The surface this nanobody covers, on a bacterial PIN domain nuclease, is made of helices and their connecting loops. It includes a cluster of acidic side chains, some exposed hydrophobic ones and a glycine-rich turn.

Here is the target: MKLLLDTHAALWWVSDDDRFGTTAERLMLASDAQVLLSAVVMWEITVKQALGKLTVPPTWSQTLLAGGANELPITLRHAAKVGDLPDHHRDPFDRLLVAQALTEDAILLSRVPALHAYGAAIAW

And the starting nanobody: QVQLVESGGGLVQAEGSLRLSCLVSGDTFSNAILGWYRQAPGKQREFVARINFSGRTLYADSVRGRFTISKDNSKKTLYLQMGSLQPEDTAVYYCRLIFPKSYWGQGTQVTVSS

The predicted pose of the binder on its target:
């Protein structure tokens, strides 16, 4: 099963943070888990670091990839899918992650309750 | 490189107990998330239990209350104490280093007879 991490999920996973959701953790621990590390997550982190709004472990992405996560690029299909989303949530990073989750048939691991309104599979 | 070596598997009667051990080579033991998985015949490998850096544990619903995961940092050994064993617990049990990098042991057979 495909699992797509949002930014906080990715960071809390690599830091063994107990804020990581219990249901999301069970999915991550499944032996058939296919963890996706989206370029959207890297983009959000880079933007927020440049703004001084986020500090992250320097090897966060390397840790996920070493643990078996696969890079998920942003494709034209992902970008186009954003245009089909209703205006429930305004965060562009979250909207693109939802578009990727819908396009890839992935479960989005996110604590953000508003994302349920888009019809993607959300777990926490 | 990390190597994981399981031991303690075998044949046990229903309602019996067994303790599995996993010796973990290398310097990552104290800073790792470690766990046990199992694969019954004809089934997918499934999660059993994990223990994180701080010793916090998580169990699959099917084993909660019957199995206990623990570790000994000085011996670099992960344990699974299995109690109230039933025939459906019959499987190959695998030790796994989960984080920071995934490594699997070779597995040890546990067979529970009725």
């Amino acid at each position: 099963m495909k699992l797509l991490l949002d930014t906080h999920a990715a960071l809390w996973w690599v830091s063994d943070d107990d804020r990581f959701g219990t249901t999301a953790e069970r999915l991550m621990l499944a032996s058939d888990a296919q963890v996706l590390l989206s370029a959207v997550v890297m983009w959000e982190i880079t933007v927020k670091q440049a703004l001084g709004k986020l500090t992250v472990p320097p090897t966060w992405s390397q840790t996920l990839l070493a643990g078996g996560a696969n890079e998920l690029p942003i494709t034209l299909r992902h970008a186009a899918k954003v245009g089909d989303l209703p205006d429930h949530h305004r965060d562009p990073f979250d909207r693109l992650l939802v578009a990727q989750a819908l396009t890839e048939d992935a479960i989005l691991l996110s604590r953000v309750p508003a994302l349920h309104a888009y019809g993607a599979a959300i777990a926490w | 490189q990390v190597q994981l070596v399981e031991s303690g598997g075998g044949l046990v009667q229903a309602e019996g107990s067994l303790r599995l051990s996993c010796l973990v080579s290398g310097d990552t033991f104290s800073n790792a998330i470690l766990g046990w998985y199992r694969q019954a015949p004809g089934k997918q490998r499934e999660f059993v239990a994990r223990i994180n850096f701080s010793g916090r544990t998580l169990y699959a619903d099917s084993v909660r209350g019957r199995f206990t995961i623990s570790k000994d940092n000085s011996k670099k050994t992960l344990y699974l104490q299995m109690g109230s064993l039933q025939p459906e617990d019959t499987a190959v049990y695998y030790c796994r280093l989960i984080f920071p990098k995934s490594y699997w042991g070779q597995g040890t057979q546990v067979t529970v007879s009725s």

At the outset, the binder's framework residues Tyr37 and Phe47 rest on target Leu29. Its CDR2 loop faces the target's acidic Asp16, Asp18 and Glu25, while CDR3 reaches target Val14, Thr63 and Ala66. Numbering runs sequentially along each chain, without an antibody scheme. Every structure and change in binding here is computed, not measured.

## Trial 1: P100Y

We begin in CDR3, where Pro100 grazes target Thr63, Ala66 and Gly67. Predicted affinity after P100Y stands far below that of the starting design. The variant cannot be placed reliably; perhaps the ring is too bulky, or the loop needs proline's stiffness.

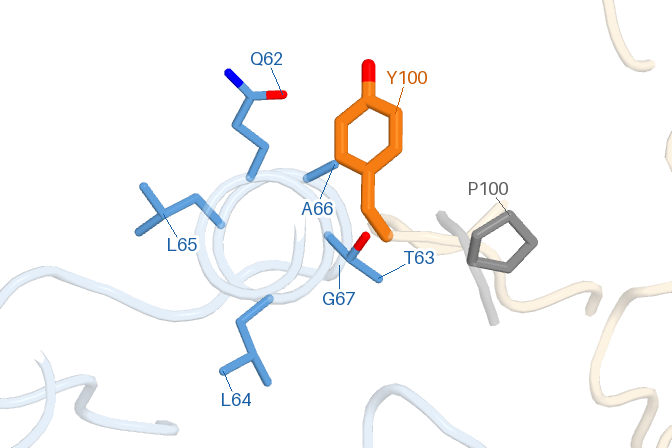
P100Y laid onto the earlier pose, with the old side chain gray, the new one orange and target Gln62 through Gly67 blue. Here and below, any dashes link polar atoms that lie close in one sampled model; some don't hold up in repeat predictions, and the text doesn't count them.

## Trial 2: N52D+Y59W

In CDR2, Asn52 lies against target Asp16, and Tyr59's backbone hydrogen-bonds to target Arg26. N52D+Y59W versus the start: predicted advantage to the start. No dependable pose emerges. Repulsion between neighboring aspartates is plausible, but either substitution could be responsible.

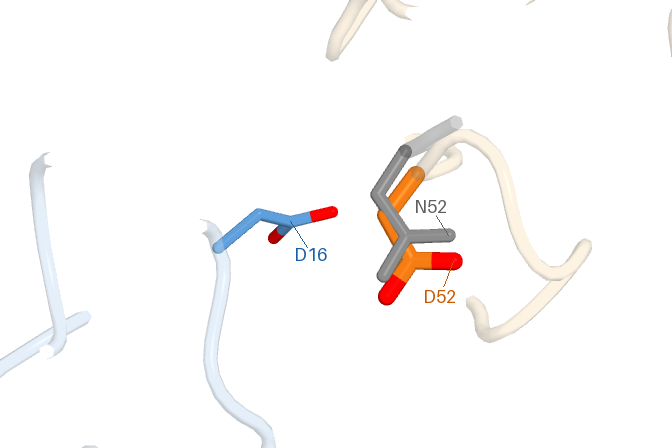
N52D beside target Asp16.

## Trial 3: F99I

Phe99, in CDR3, leans on target Val14 and Thr63. The computed call on F99I: better, so we carry it forward. Ile99 meets target Trp13, and binder Ser102 gains a backbone hydrogen bond with target Ala66. The smaller side chain may let the loop settle more comfortably.

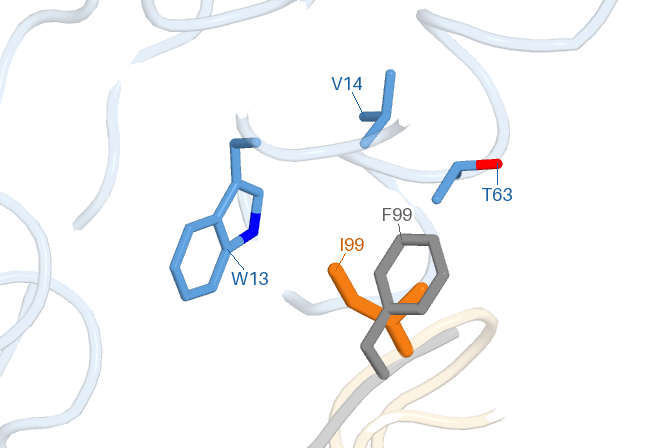
F99I with target Trp13, Val14 and Thr63.

## Trial 4: Y59F+I98F

Binder Tyr59 bonds to target Arg26 through its backbone, while CDR3's Ile98 contacts target Leu29. Carrying Y59F+I98F, the binder is predicted to greatly underperform the best design so far. Its placement is uncertain; crowding at target Leu29 is one guess, though neither change is tested alone.

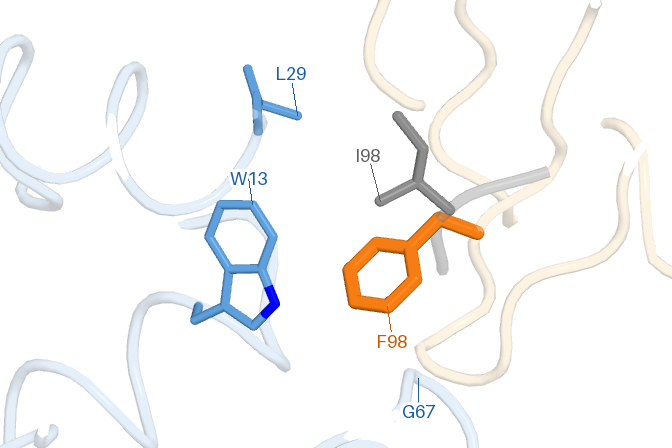
I98F laid onto the earlier pose, with target Trp13, Leu29 and Gly67.

## Trial 5: R50N+S102Y

CDR2's Arg50 forms a salt bridge with target Glu25 and touches Leu29; CDR3's Ser102 meets target Ala66 and Gly67. We try R50N+S102Y, and modelled binding drops sharply. There is no trustworthy pose to inspect, but removing a positive charge opposite an acid may contribute.

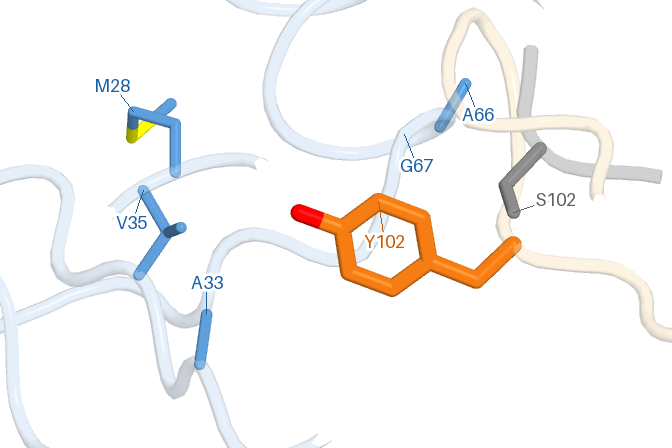
S102Y with target Met28, Val35, Ala66 and Gly67.

## Trial 6: R96S

Arg96, in CDR3, only brushes target Leu29 and Gly67. Expected affinity after R96S stands far below that of the best design so far. The pose becomes uncertain, and those light contacts do not explain so large a loss.

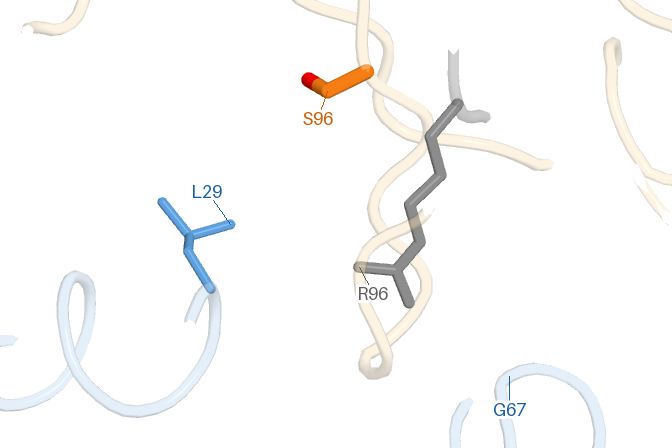
R96S near target Leu29 and Gly67.

## Trial 7: F53G

CDR2's Phe53 sits against target Asp16. F53G versus the best design so far: predicted advantage to the variant, which we keep. Gly53 hardly contacts that aspartate. An aromatic ring may be a poor neighbor for a carboxylate, and glycine also frees the backbone.

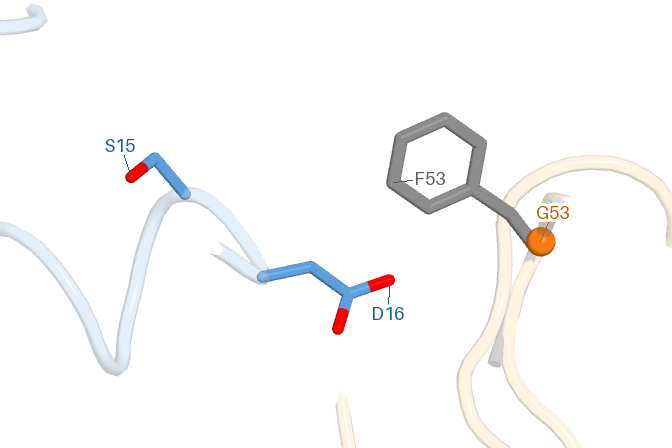
F53G beside target Ser15 and Asp16.

## Trial 8: P100V

Binder Pro100 now skims target Thr63 and Ala66. The computed call on P100V: much worse. No clear pose results, which suggests that a similarly sized hydrophobic residue cannot replace proline's backbone constraint here.

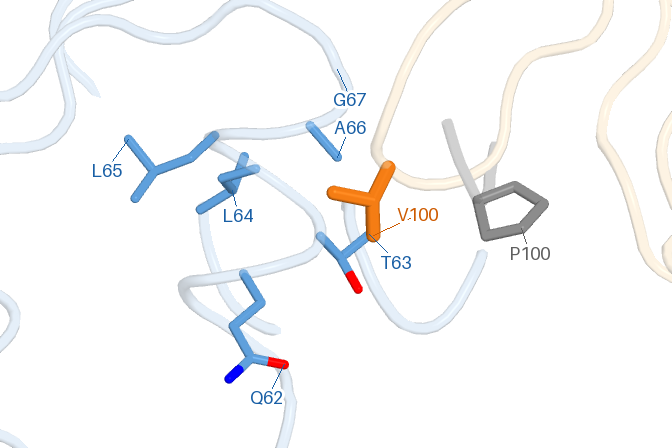
P100V laid onto the earlier pose, with target Gln62 through Gly67.

## Trial 9: I99R+P100T

Binder Ile99 rests on target Trp13, with Pro100 lightly touching target Thr63 and Ala66. With I99R+P100T, the binder is predicted to underperform the best design so far. Arg99 hydrogen-bonds to target Val14's backbone, and Thr100's backbone to that of target Gly67. But binder Lys101 and Ser102 let go of target Ala66 and Gly67, possibly outweighing those gains.

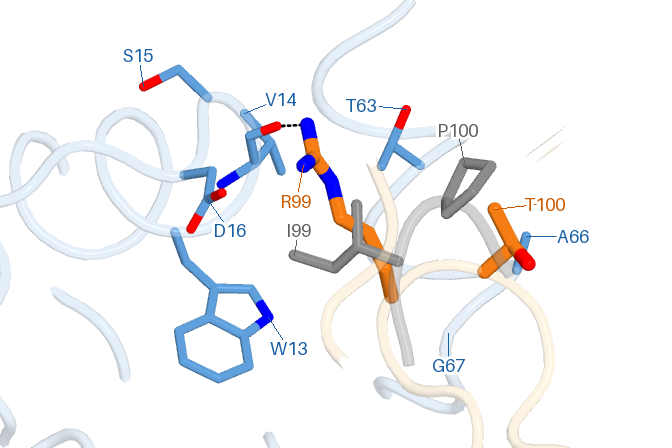
I99R+P100T with target Trp13, Val14, Ala66 and Gly67.

## Trial 10: P100T

Now only the binder's proline changes, beside target Thr63 and Ala66. We try P100T, and modelled binding drops steeply. The variant has no reliable pose, so Arg99 apparently cushions this substitution in the previous trial.

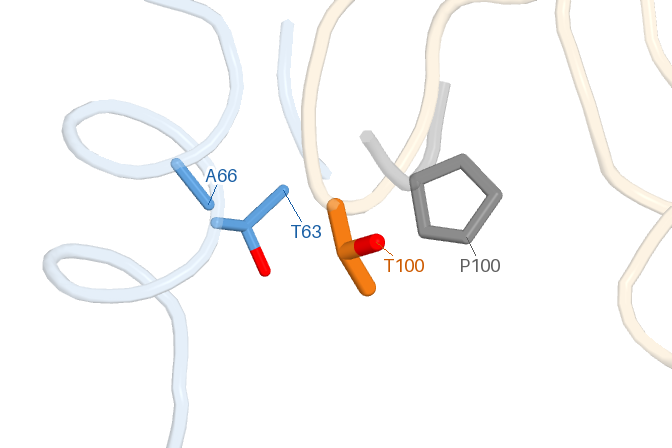
P100T near target Thr63 and Ala66.

## Trial 11: N52G+P100T

The same proline substitution joins a change at binder Asn52, which hydrogen-bonds to target Asp16. Predicted affinity after N52G+P100T stands above that of the best design so far, and both substitutions stay.

The binder shifts. Thr100 nestles against target Val35 and Ala69, and Ile33 against target Trp13. Gly52 scarcely touches target Asp16, but binder Arg50 and Ser54 now bond to it, while binder Arg56 loses its salt bridge to target Asp18. Since P100T alone fares badly, N52G makes the difference here, perhaps by leaving room for this new fit.

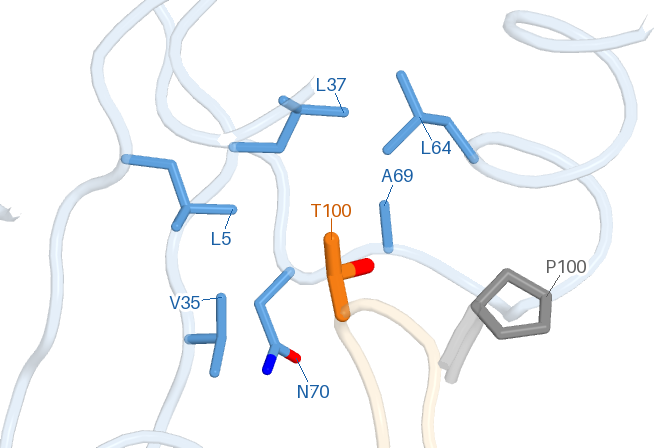
P100T with target Val35, Leu64 and Ala69, the old binder laid onto the new pose.

## Trial 12: G53K+S54Q

Binder Gly53 and Ser54 both hydrogen-bond to target Asp16. G53K+S54Q versus the best design so far: a large predicted advantage to the existing design. The pose shifts; Lys53 keeps its backbone bond and adds a bond to target Val14, but Gln54 nearly loses target Asp16. Binder Ile33 also leaves target Trp13. The longer side chains may spoil a close fit.

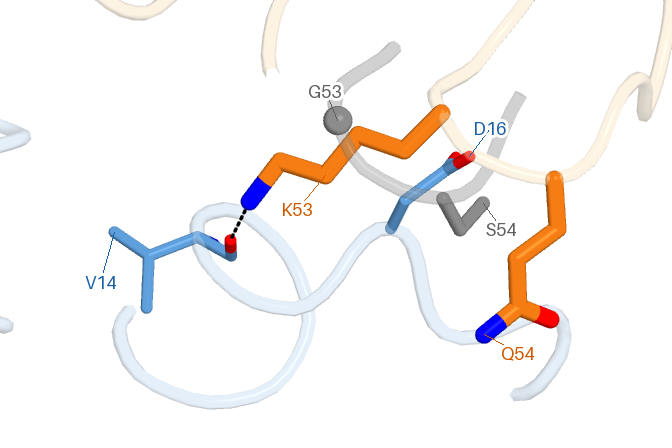
G53K+S54Q with target Val14 and Asp16.

## Trial 13: K101L

CDR3's Lys101 lies against target Gly68. The computed call on K101L: far worse. Leu101 contacts target Asp32 instead, an unpromising partner for a hydrocarbon. Binder Gly53, Arg96 and Ile99 lose hydrogen bonds, suggesting a disturbance across the interface.

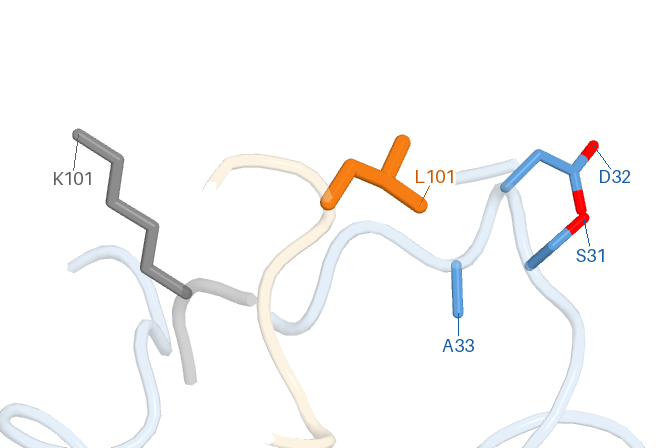
K101L with target Ser31, Asp32 and Ala33, the old binder laid onto the new pose.

## Trial 14: G52R+R56S

Binder Gly52 grazes target Asp16, while CDR2's Arg56 forms salt bridges with target Asp16 and Glu25. Carrying G52R+R56S, the binder is expected to fall far short of the best design so far. Arg52 takes over those bridges, but the pose shifts, Ser56 makes no lasting contact, and binder Ser54 loses its bonds to target Asp16. Where the charge sits appears to matter.

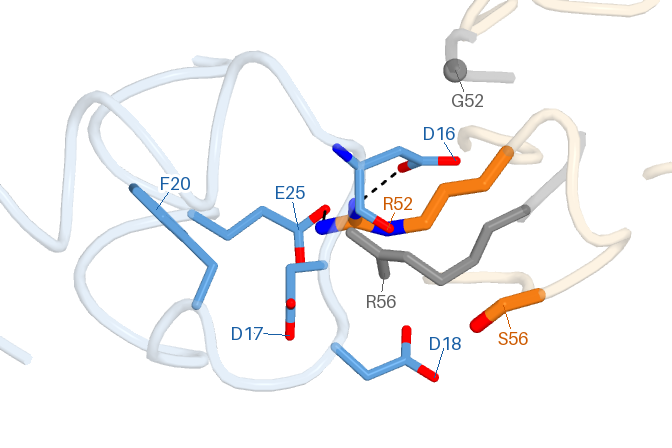
G52R+R56S with target Asp16, Asp18 and Glu25.

## Trial 15: G53R

Binder Gly53 holds target Asp16 through its backbone. We try G53R, and predicted binding drops heavily. No convincing pose appears. Given phenylalanine's and lysine's showing here, small size or backbone freedom probably matters more than complementary charge.

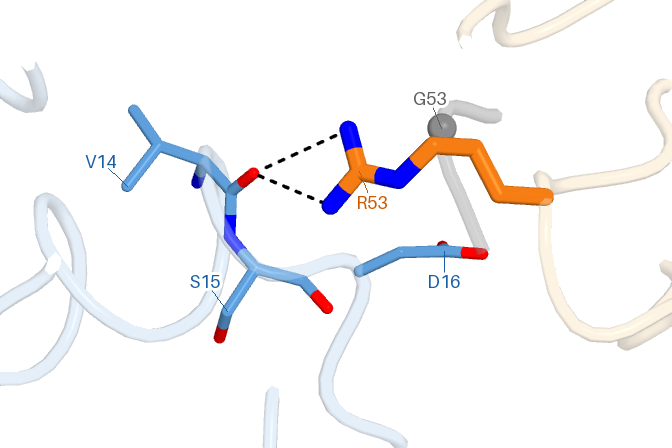
G53R with target Val14, Ser15 and Asp16.

## Trial 16: I99F+Y103R

In CDR3, Ile99 makes a backbone hydrogen bond to target Trp13 and touches Thr63 and Gly67; binder Tyr103 hydrogen-bonds to that glycine. Computed affinity after I99F+Y103R stands below that of the best design so far. Phe99 fills a hydrophobic patch including target Trp13, Met28, Val35 and Leu64, yet Arg103 finds no steady partner, and binder Gly53 and Arg96 lose hydrogen bonds. Broader packing apparently does not compensate.

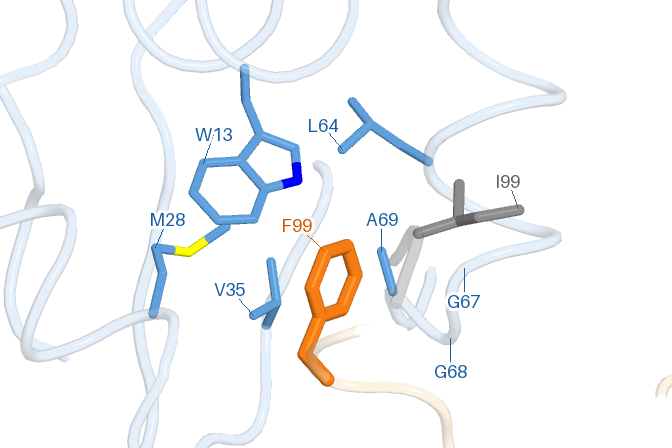
I99F with target Trp13, Met28, Val35 and Leu64, the old binder laid onto the new pose.

## Trial 17: N31Y

Over in CDR1, Asn31 just reaches target Val14 and Thr63. N31Y versus the best design so far: predicted advantage to the variant, and we keep it. Tyr31 lies against target Thr63 and Ala66, and binder Ile99 trades target Gly67 for Ala66, although binder Thr100 leaves target Ala69. The ring probably covers surface that asparagine leaves exposed.

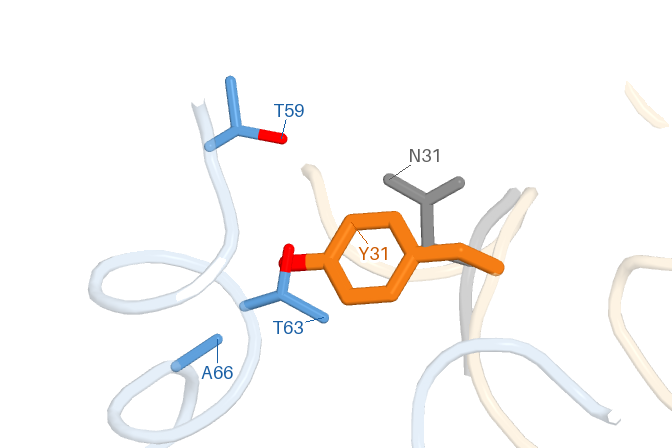
N31Y with target Thr59, Thr63 and Ala66.

## Trial 18: R56N

Binder Arg56 bridges target Asp16 and Glu25 and touches Asp18. The computed call on R56N: much worse. The pose is unresolved, but short, neutral asparagine presumably cannot hold those acids.

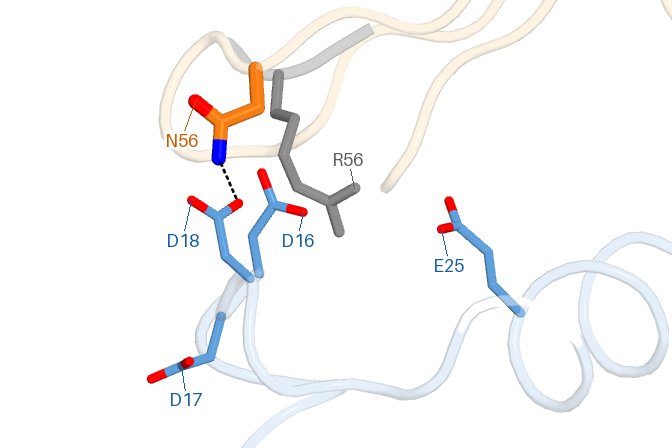
R56N with target Asp16, Asp17, Asp18 and Glu25.

## Trial 19: G52N

Binder Gly52, in faint contact with target Asp16, returns to asparagine. With G52N, the binder is predicted to greatly underperform the best design so far. It cannot be placed with confidence, echoing trial 10, which also combines Asn52 with Thr100. The shifted fit may leave no room for this side chain.

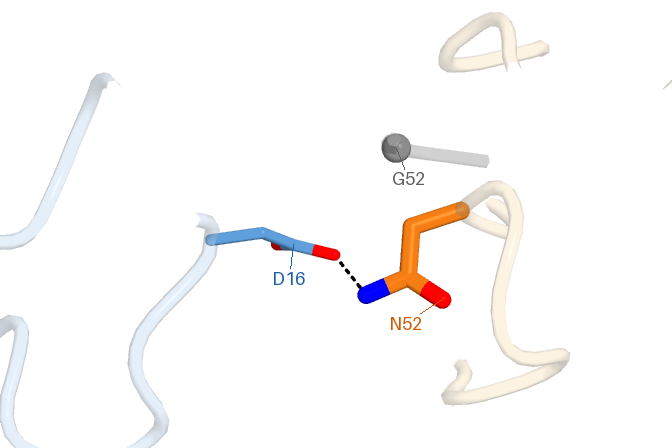
G52N beside target Asp16.

## What this target wants

The best design overall comes from trial 17. It carries N31Y+N52G+F53G+F99I+P100T and is predicted to bind far better than the start, with a confidently modelled interface.

Its sequence is: QVQLVESGGGLVQAEGSLRLSCLVSGDTFSYAILGWYRQAPGKQREFVARIGGSGRTLYADSVRGRFTISKDNSKKTLYLQMGSLQPEDTAVYYCRLIITKSYWGQGTQVTVSS

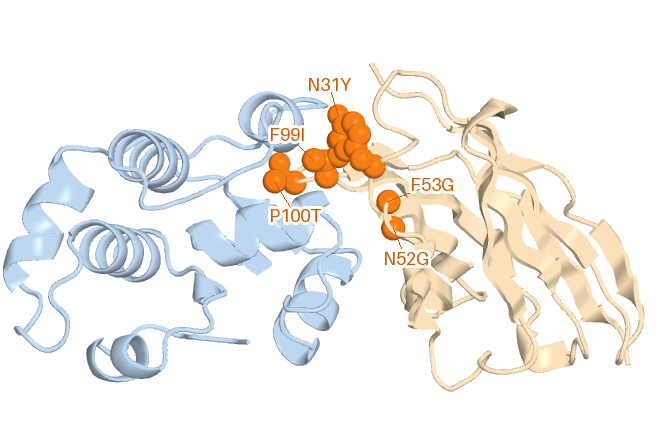
The final complex, with the target pale blue, the binder pale orange and side chains that differ from the start as orange spheres.

So what do the predictions favor? Opposite target Asp16 and Glu25, they favor arginines at binder positions 50 and 56. Between those belongs a compact Gly52, Gly53, Ser54 stretch, whose backbone and hydroxyl hydrogen-bond to target Asp16. Around target Leu29, the favored design keeps aromatic Tyr37 and Phe47, with Arg96 bonding to the target backbone.

Along target Thr63 to Gly68, the predictions favor binder Tyr31 for aromatic packing, moderately sized Ile99, Lys101 over leucine, and hydrogen-bonding Tyr103. Binder Thr100 is favored only alongside Gly52.

They warn against bulk at binder positions 52 and 53, removing the interface arginines, replacing Pro100 on its own, and gaining hydrophobic contact at the cost of established hydrogen bonds.